# Mutating a nanobody against a Bacteroidota acyltransferase

The target was an acyltransferase from Bacteroidota, or possibly one domain of it. The site spanned several strands and loops, where a small hydrophobic patch lay among charged side chains.

Target sequence: MKQILNKINSLFKSKKYETVPINFLILNFLFQRIFFINYFAKYSVHYTSRVSGSRNIVFNVNDPKILASFAASGGCYFSVFDNTILEIGDGTIWSYGVGIHTANHDFFNRDIYIRKSIKIGKNCWIGHGAVITAGVELGDNVTVGANSVVTKSFPNNVVIGGIPAKIIKELQL

Starting nanobody: QVQLQESGGGLVQPGGSLRLSCAASGTNFKKNWMGWYRQAPGKERELVASISSRGSAYYAESVEGRFTISRDNVKNTLYLQMNSLKPEDTAMYYCRDFDTNSWGQGTQVTVSS

Residues are numbered sequentially along each chain, not by an antibody scheme. All structures and effects here are a model's predictions, plausible but unverified by experiment.

At the start, the binder's Trp33, Ser50, Tyr58 and Phe98 gathered around the patch, formed by target Phe154 and Pro155. Binder Ser52 and Ser56 hydrogen-bonded to target Glu137, while binder Tyr37 and Arg96 held target Glu170. Each mutant was compared with the incumbent, the best design up to that point.

## Ser52Lys and Arg54Asn

The Ser52Lys and Arg54Asn mutant was predicted to bind far more weakly than the starting design. In CDR2, Ser52 had hydrogen-bonded to target Glu137, and Arg54 had formed a salt bridge with target Glu87. The mutant could not be placed reliably. Lysine may have been too long for the serine's niche despite its complementary charge, though losing the arginine could also have mattered.

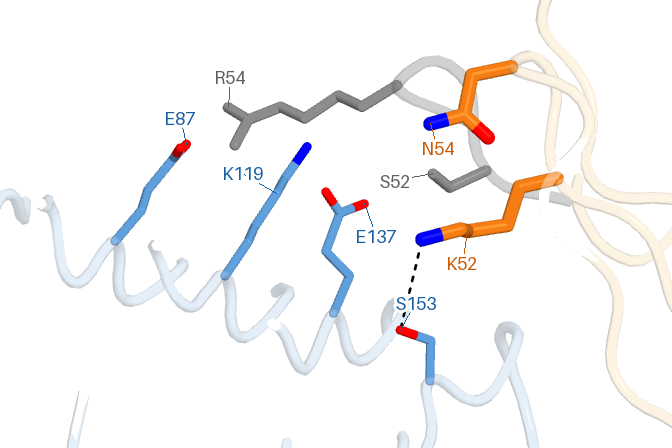
Ser52Lys and Arg54Asn near target Glu87, Lys119 and Glu137, with old side chains gray, new ones orange and target residues blue. Throughout, dashed lines are the polar contacts of just the one model drawn; the discussion ignores those that don't recur across predictions.

## Ser50Asn and Tyr58Phe

Adding Ser50Asn and Tyr58Phe was expected to weaken binding greatly. These CDR2 positions had rested against target Pro155 and against target Phe154 and Ile167, respectively, and no convincing complex remained. A larger polar group may have fitted poorly beside the proline, but its effect could not be separated from that of the missing tyrosine hydroxyl.

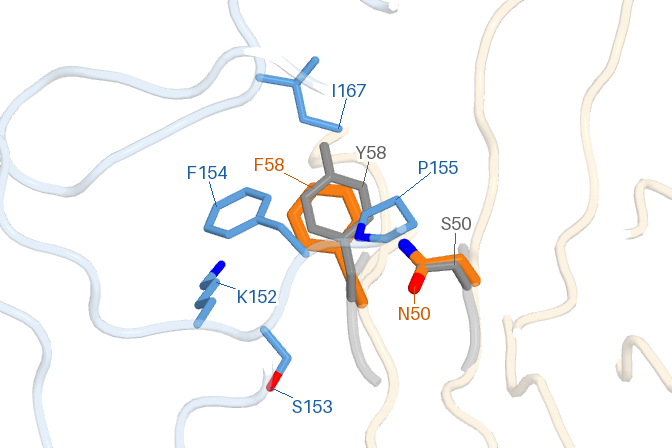
Ser50Asn and Tyr58Phe beside target Phe154, Pro155 and Ile167.

## Ser56Asn

With Ser56Asn, predicted engagement with the target held roughly steady. Asparagine kept this CDR2 position's contact and hydrogen bond with target Glu137, so one neutral donor apparently stood in for another. The mutation was not retained.

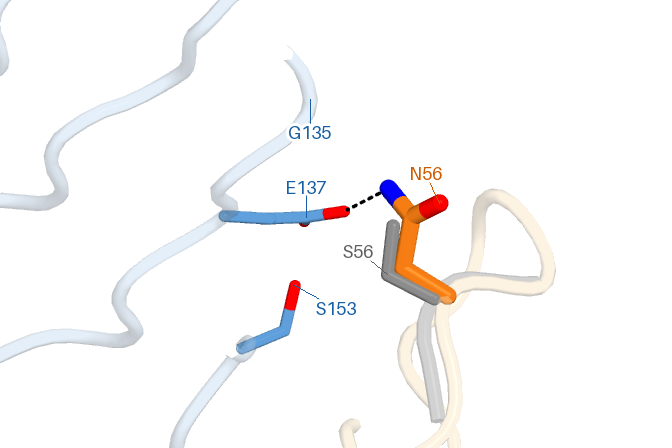
Ser56Asn with target Gly135, Glu137 and Ser153.

## Ser50Asp and Ser56Asp

Next came Ser50Asp with Ser56Asp, and modelled binding was sharply diminished. The serines had met target Pro155 and Glu137, respectively, but the mutant had no dependable binding geometry. Burying a carboxylate against proline would be costly, which may explain the loss, although neither change was tested alone.

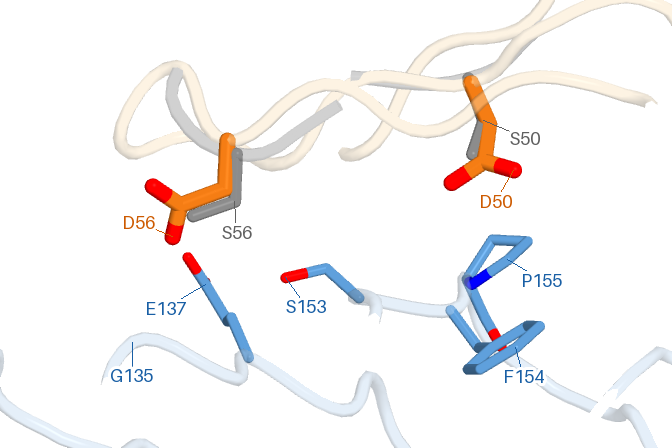
Ser50Asp and Ser56Asp, laid onto the earlier design's pose, near target Glu137, Ser153 and Pro155.

## Arg54Asp and Asn101Asp

Against the incumbent, the Arg54Asp and Asn101Asp mutant was computed to bind far more weakly. Arg54 had paired with target Glu87 while lying near the like charge of target Lys119; Asn101, in CDR3, had no stable partner. The mutant's placement was uncertain, but repulsion from nearby glutamates plausibly outweighed any attraction to the lysine.

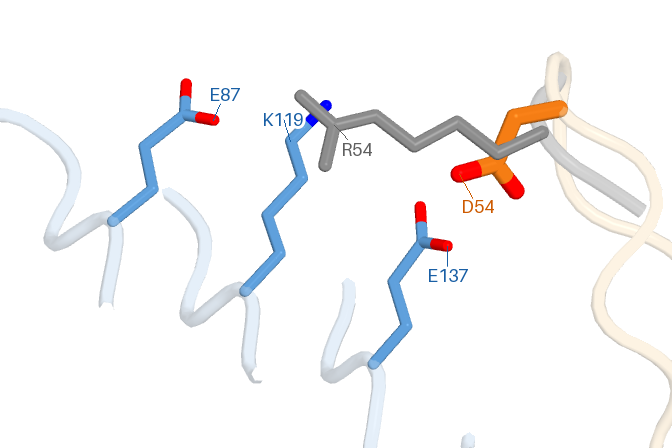
Arg54Asp among target Glu87, Lys119 and Glu137.

## Trp33Phe and Asp99Ser

Introducing Trp33Phe and Asp99Ser was predicted to tighten binding, and this mutant became the incumbent. In CDR1, the smaller ring kept the tryptophan's contacts with target Glu137, Gly139, Phe154 and Pro155, and added Leu138. In CDR3, Asp99 had sat near target Asp140, whereas the neutral serine merely grazed target Asn156.

Binder Arg54 also gained a salt bridge to target Glu137, and binder Ser56 moved its hydrogen bond from that glutamate to target Ser153. Better ring fit, relief of repulsion or both could have been responsible.

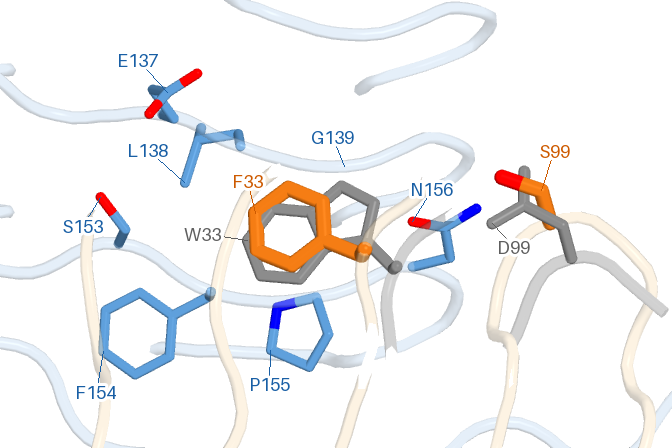
Trp33Phe and Asp99Ser with target Glu137, Leu138, Phe154, Pro155 and Asn156.

## Tyr58Asp and Phe98Tyr

With Tyr58Asp and Phe98Tyr, predicted engagement faded drastically. Asp58 made a salt bridge to target Lys152 but gave up the ring's packing on target Phe154 and Ile167. Tyr98, in CDR3, still lay against target Pro155 and Asn156, while binder Ser50 lost touch with that proline. A surface ion pair was probably poor compensation for the lost packing.

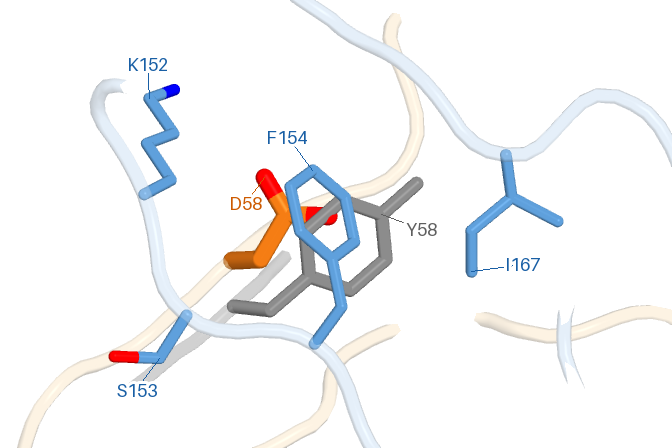
Tyr58Asp beside target Lys152, Phe154 and Ile167.

## Ser53Ala

Ser53Ala was examined alone, and computed binding was essentially unaffected. This CDR2 serine had only brushed target Glu137, and alanine made no lasting contact, so the hydroxyl seemed to contribute little. The incumbent stayed.

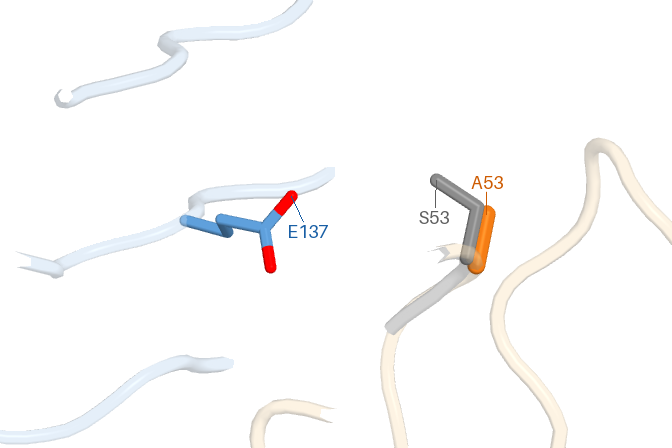
Ser53Ala next to target Glu137.

## Arg54Lys and Gly55Met

The Arg54Lys and Gly55Met mutant was predicted to bind much more weakly than the incumbent. Lysine still touched target Glu137 but reproduced neither of the arginine's salt bridges, to Glu87 and Glu137. Met55 found no steady partner where glycine had skimmed Glu137. Positive charge alone may have been insufficient, or CDR2 may have needed the glycine's backbone freedom.

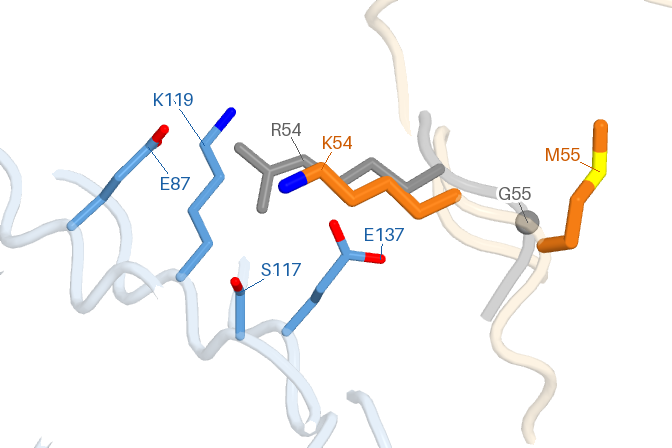
Arg54Lys and Gly55Met near target Glu87, Lys119 and Glu137.

## Ser52Ala and Phe98Thr

Adding Ser52Ala and Phe98Thr was expected to make binding far weaker. The pair removed both a hydroxyl bonded to target Glu137 and a ring lying on target Pro155 and Asn156, and no trustworthy pose emerged. Carboxylates favor hydrogen-bond donors and prolines pack well with aromatic rings, so either loss could have hurt.

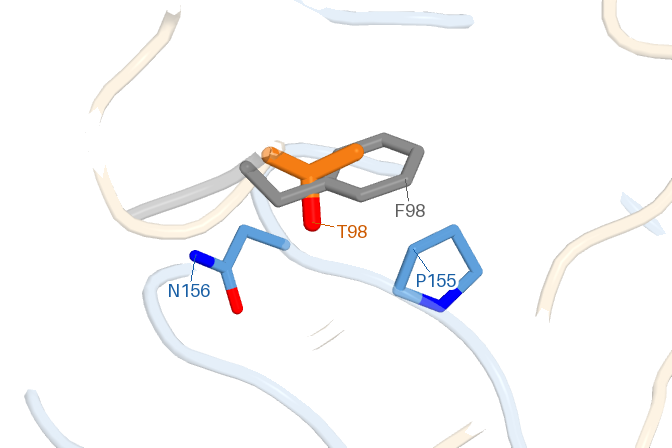
Phe98Thr beside target Pro155 and Asn156.

## Tyr58Leu and Asn101Ser

With Tyr58Leu and Asn101Ser, modelled engagement remained about level, and neither was kept. Leucine held on to target Phe154 and traded Ile167 for Lys152, while Ser101 retained only a trace of the incumbent's contact with target Leu173. Binder Phe33 and Ser53 gained contacts with target Ser153 and Glu137, respectively, but binder Arg54 lost target Glu87. Position 58 thus seemed to tolerate a nonaromatic hydrophobe.

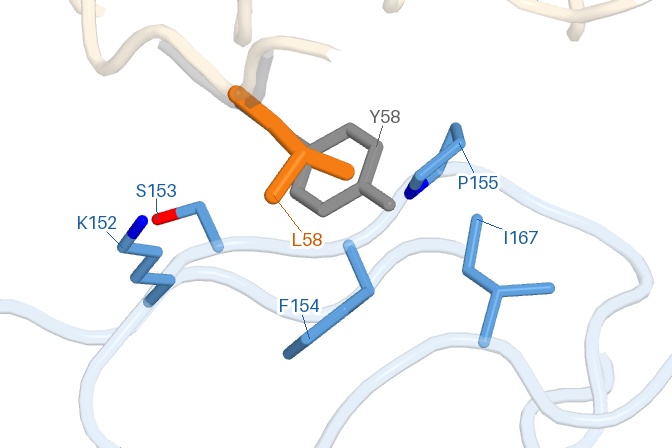
Tyr58Leu with target Lys152, Phe154 and Ile167.

## Phe33Ile and Ser52Thr

Phe33Ile was then tried with Ser52Thr, and predicted binding fell steeply. Phe33 had spanned two target segments, Glu137 to Gly139 and Phe154 to Pro155, while Ser52 had bonded to Glu137. The mutant did not settle into a credible complex. Isoleucine may have covered less surface than the flat ring, or threonine's methyl may have crowded the hydrogen bond.

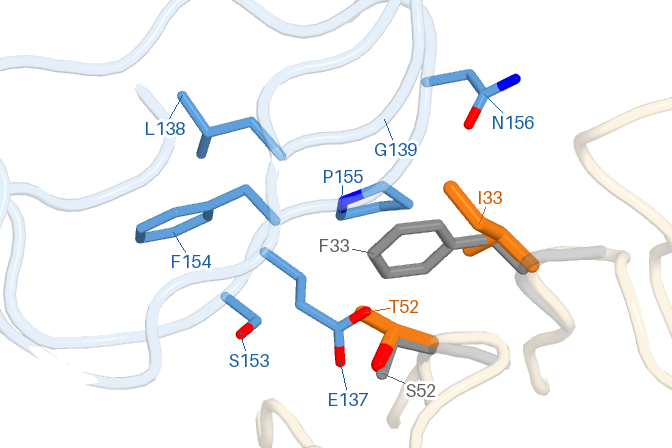
Phe33Ile and Ser52Thr, laid onto the earlier design's pose, near target Glu137, Phe154 and Pro155.

## Phe33Ile and Phe98Arg

Compared with the incumbent, the Phe33Ile and Phe98Arg mutant was computed to bind far more weakly. Both rings had flanked target Pro155, and without them the nanobody's position was unresolved. This suggested a need for aromatic cover there, without showing which ring mattered more.

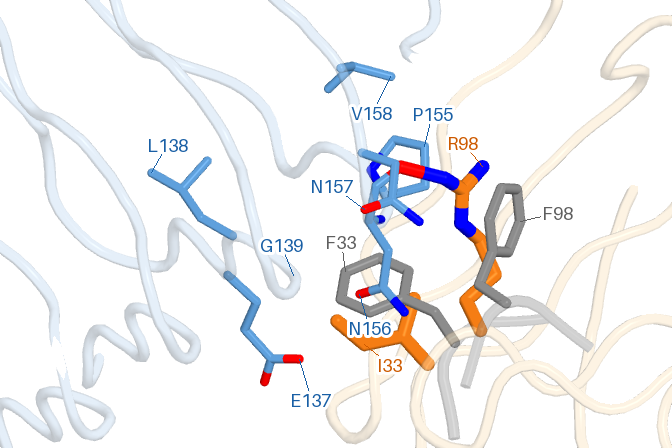
Phe33Ile and Phe98Arg with target Glu137, Pro155 and Asn156.

## Arg54Asn and Arg96Tyr

Introducing Arg54Asn and Arg96Tyr was expected to weaken binding. Asn54 lost the salt bridges to target Glu87 and Glu137, barely reaching Gly135 and Glu137. In CDR3, Tyr96 lost the bridge to target Glu170, and the binder's framework Tyr37 stopped packing there. A new hydrogen bond from binder Ser53 to target Glu137 apparently could not offset the missing charge pairs.

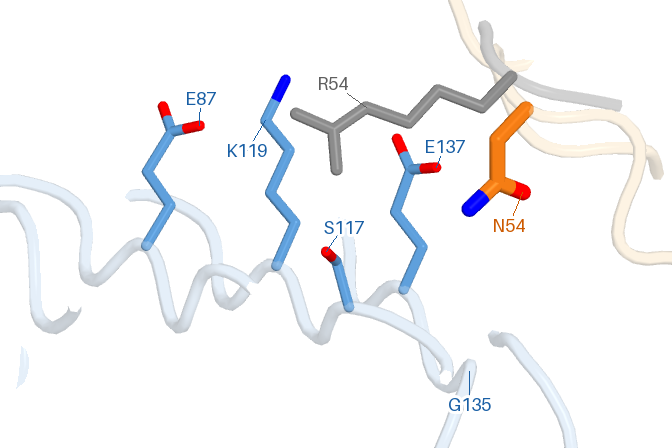
Arg54Asn near target Glu87, Gly135 and Glu137.

## Ser50Thr

With Ser50Thr, predicted engagement intensified, giving a new incumbent. Threonine lay against target Pro155 as serine had, keeping a hydroxyl and adding a methyl suited to the nonpolar ring. Binder Phe33 picked up target Ser153, binder Ser53 hydrogen-bonded to target Glu137, and binder Tyr58 bonded to the backbone of target Ile167, although binder Arg54 lost its bridge to target Glu87. The gain belonged to this one mutation, perhaps through a small reseating of the interface.

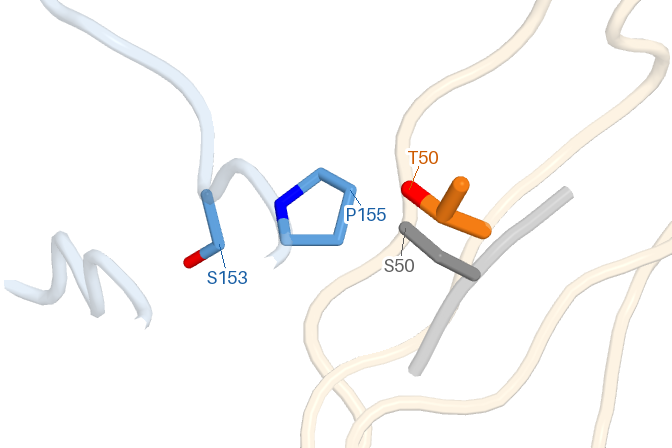
Ser50Thr beside target Ser153 and Pro155.

## Ser53Ala and Ser56Asp

Ser53Ala was examined together with Ser56Asp. Modelled binding was enhanced, and both were kept. Ala53 gave up the hydrogen bond to target Glu137, while Asp56 kept the one to target Ser153 and added packing and a backbone hydrogen bond there. Binder Arg54 gained a hydrogen bond to the backbone of target Gly135, and its own backbone bonded to target Glu137. The binder's framework Glu64 lost its bridge to target Lys152.

The closer hold on target Ser153 was a plausible cause, but Ser53Ala had been tested alone only in an earlier background, so the credit went to the pair.

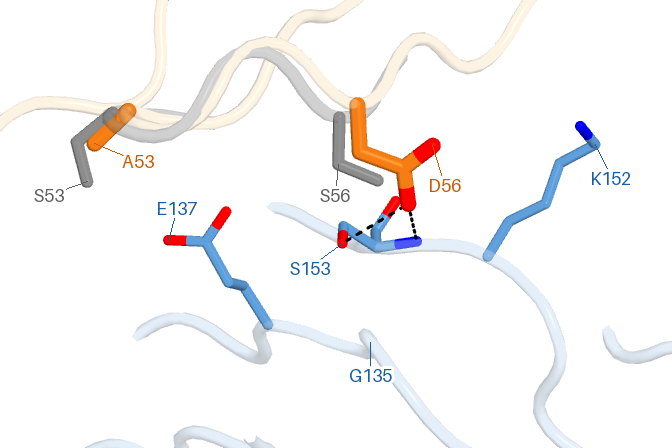
Ser53Ala and Ser56Asp with target Gly135, Glu137, Lys152 and Ser153.

## What this target wants from a binder

The best design carried Trp33Phe, Ser50Thr, Ser53Ala, Ser56Asp and Asp99Ser, and was predicted to bind far better than the start.

Final nanobody: QVQLQESGGGLVQPGGSLRLSCAASGTNFKKNFMGWYRQAPGKERELVATISARGDAYYAESVEGRFTISRDNVKNTLYLQMNSLKPEDTAMYYCRDFSTNSWGQGTQVTVSS

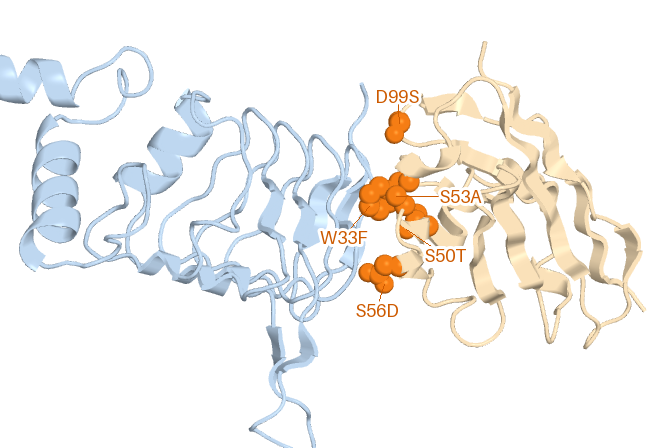
The final complex, with the target pale blue, the binder pale orange and the side chains that differ from the start as orange spheres.

The predictions favor close, largely nonpolar cover of target Phe154 and Pro155: phenylalanines at binder positions 33 and 98, threonine at 50, and tyrosine or perhaps leucine at 58. Around that patch, they favor binder Ser52 and Arg54 against target Glu137, and binder Tyr37 and Arg96 against target Glu170, although Tyr37 was never varied. They also favor binder Asp56, accompanied by Ala53, against target Ser153, and a neutral residue at binder position 99.

The changes to avoid are replacing either arginine, stripping the rings from around target Pro155, altering binder Ser52 or Gly55, and putting asparagine or aspartate at 50 or aspartate at 58. Each of these warnings came from double mutants, so the blame on any single position remains an inference.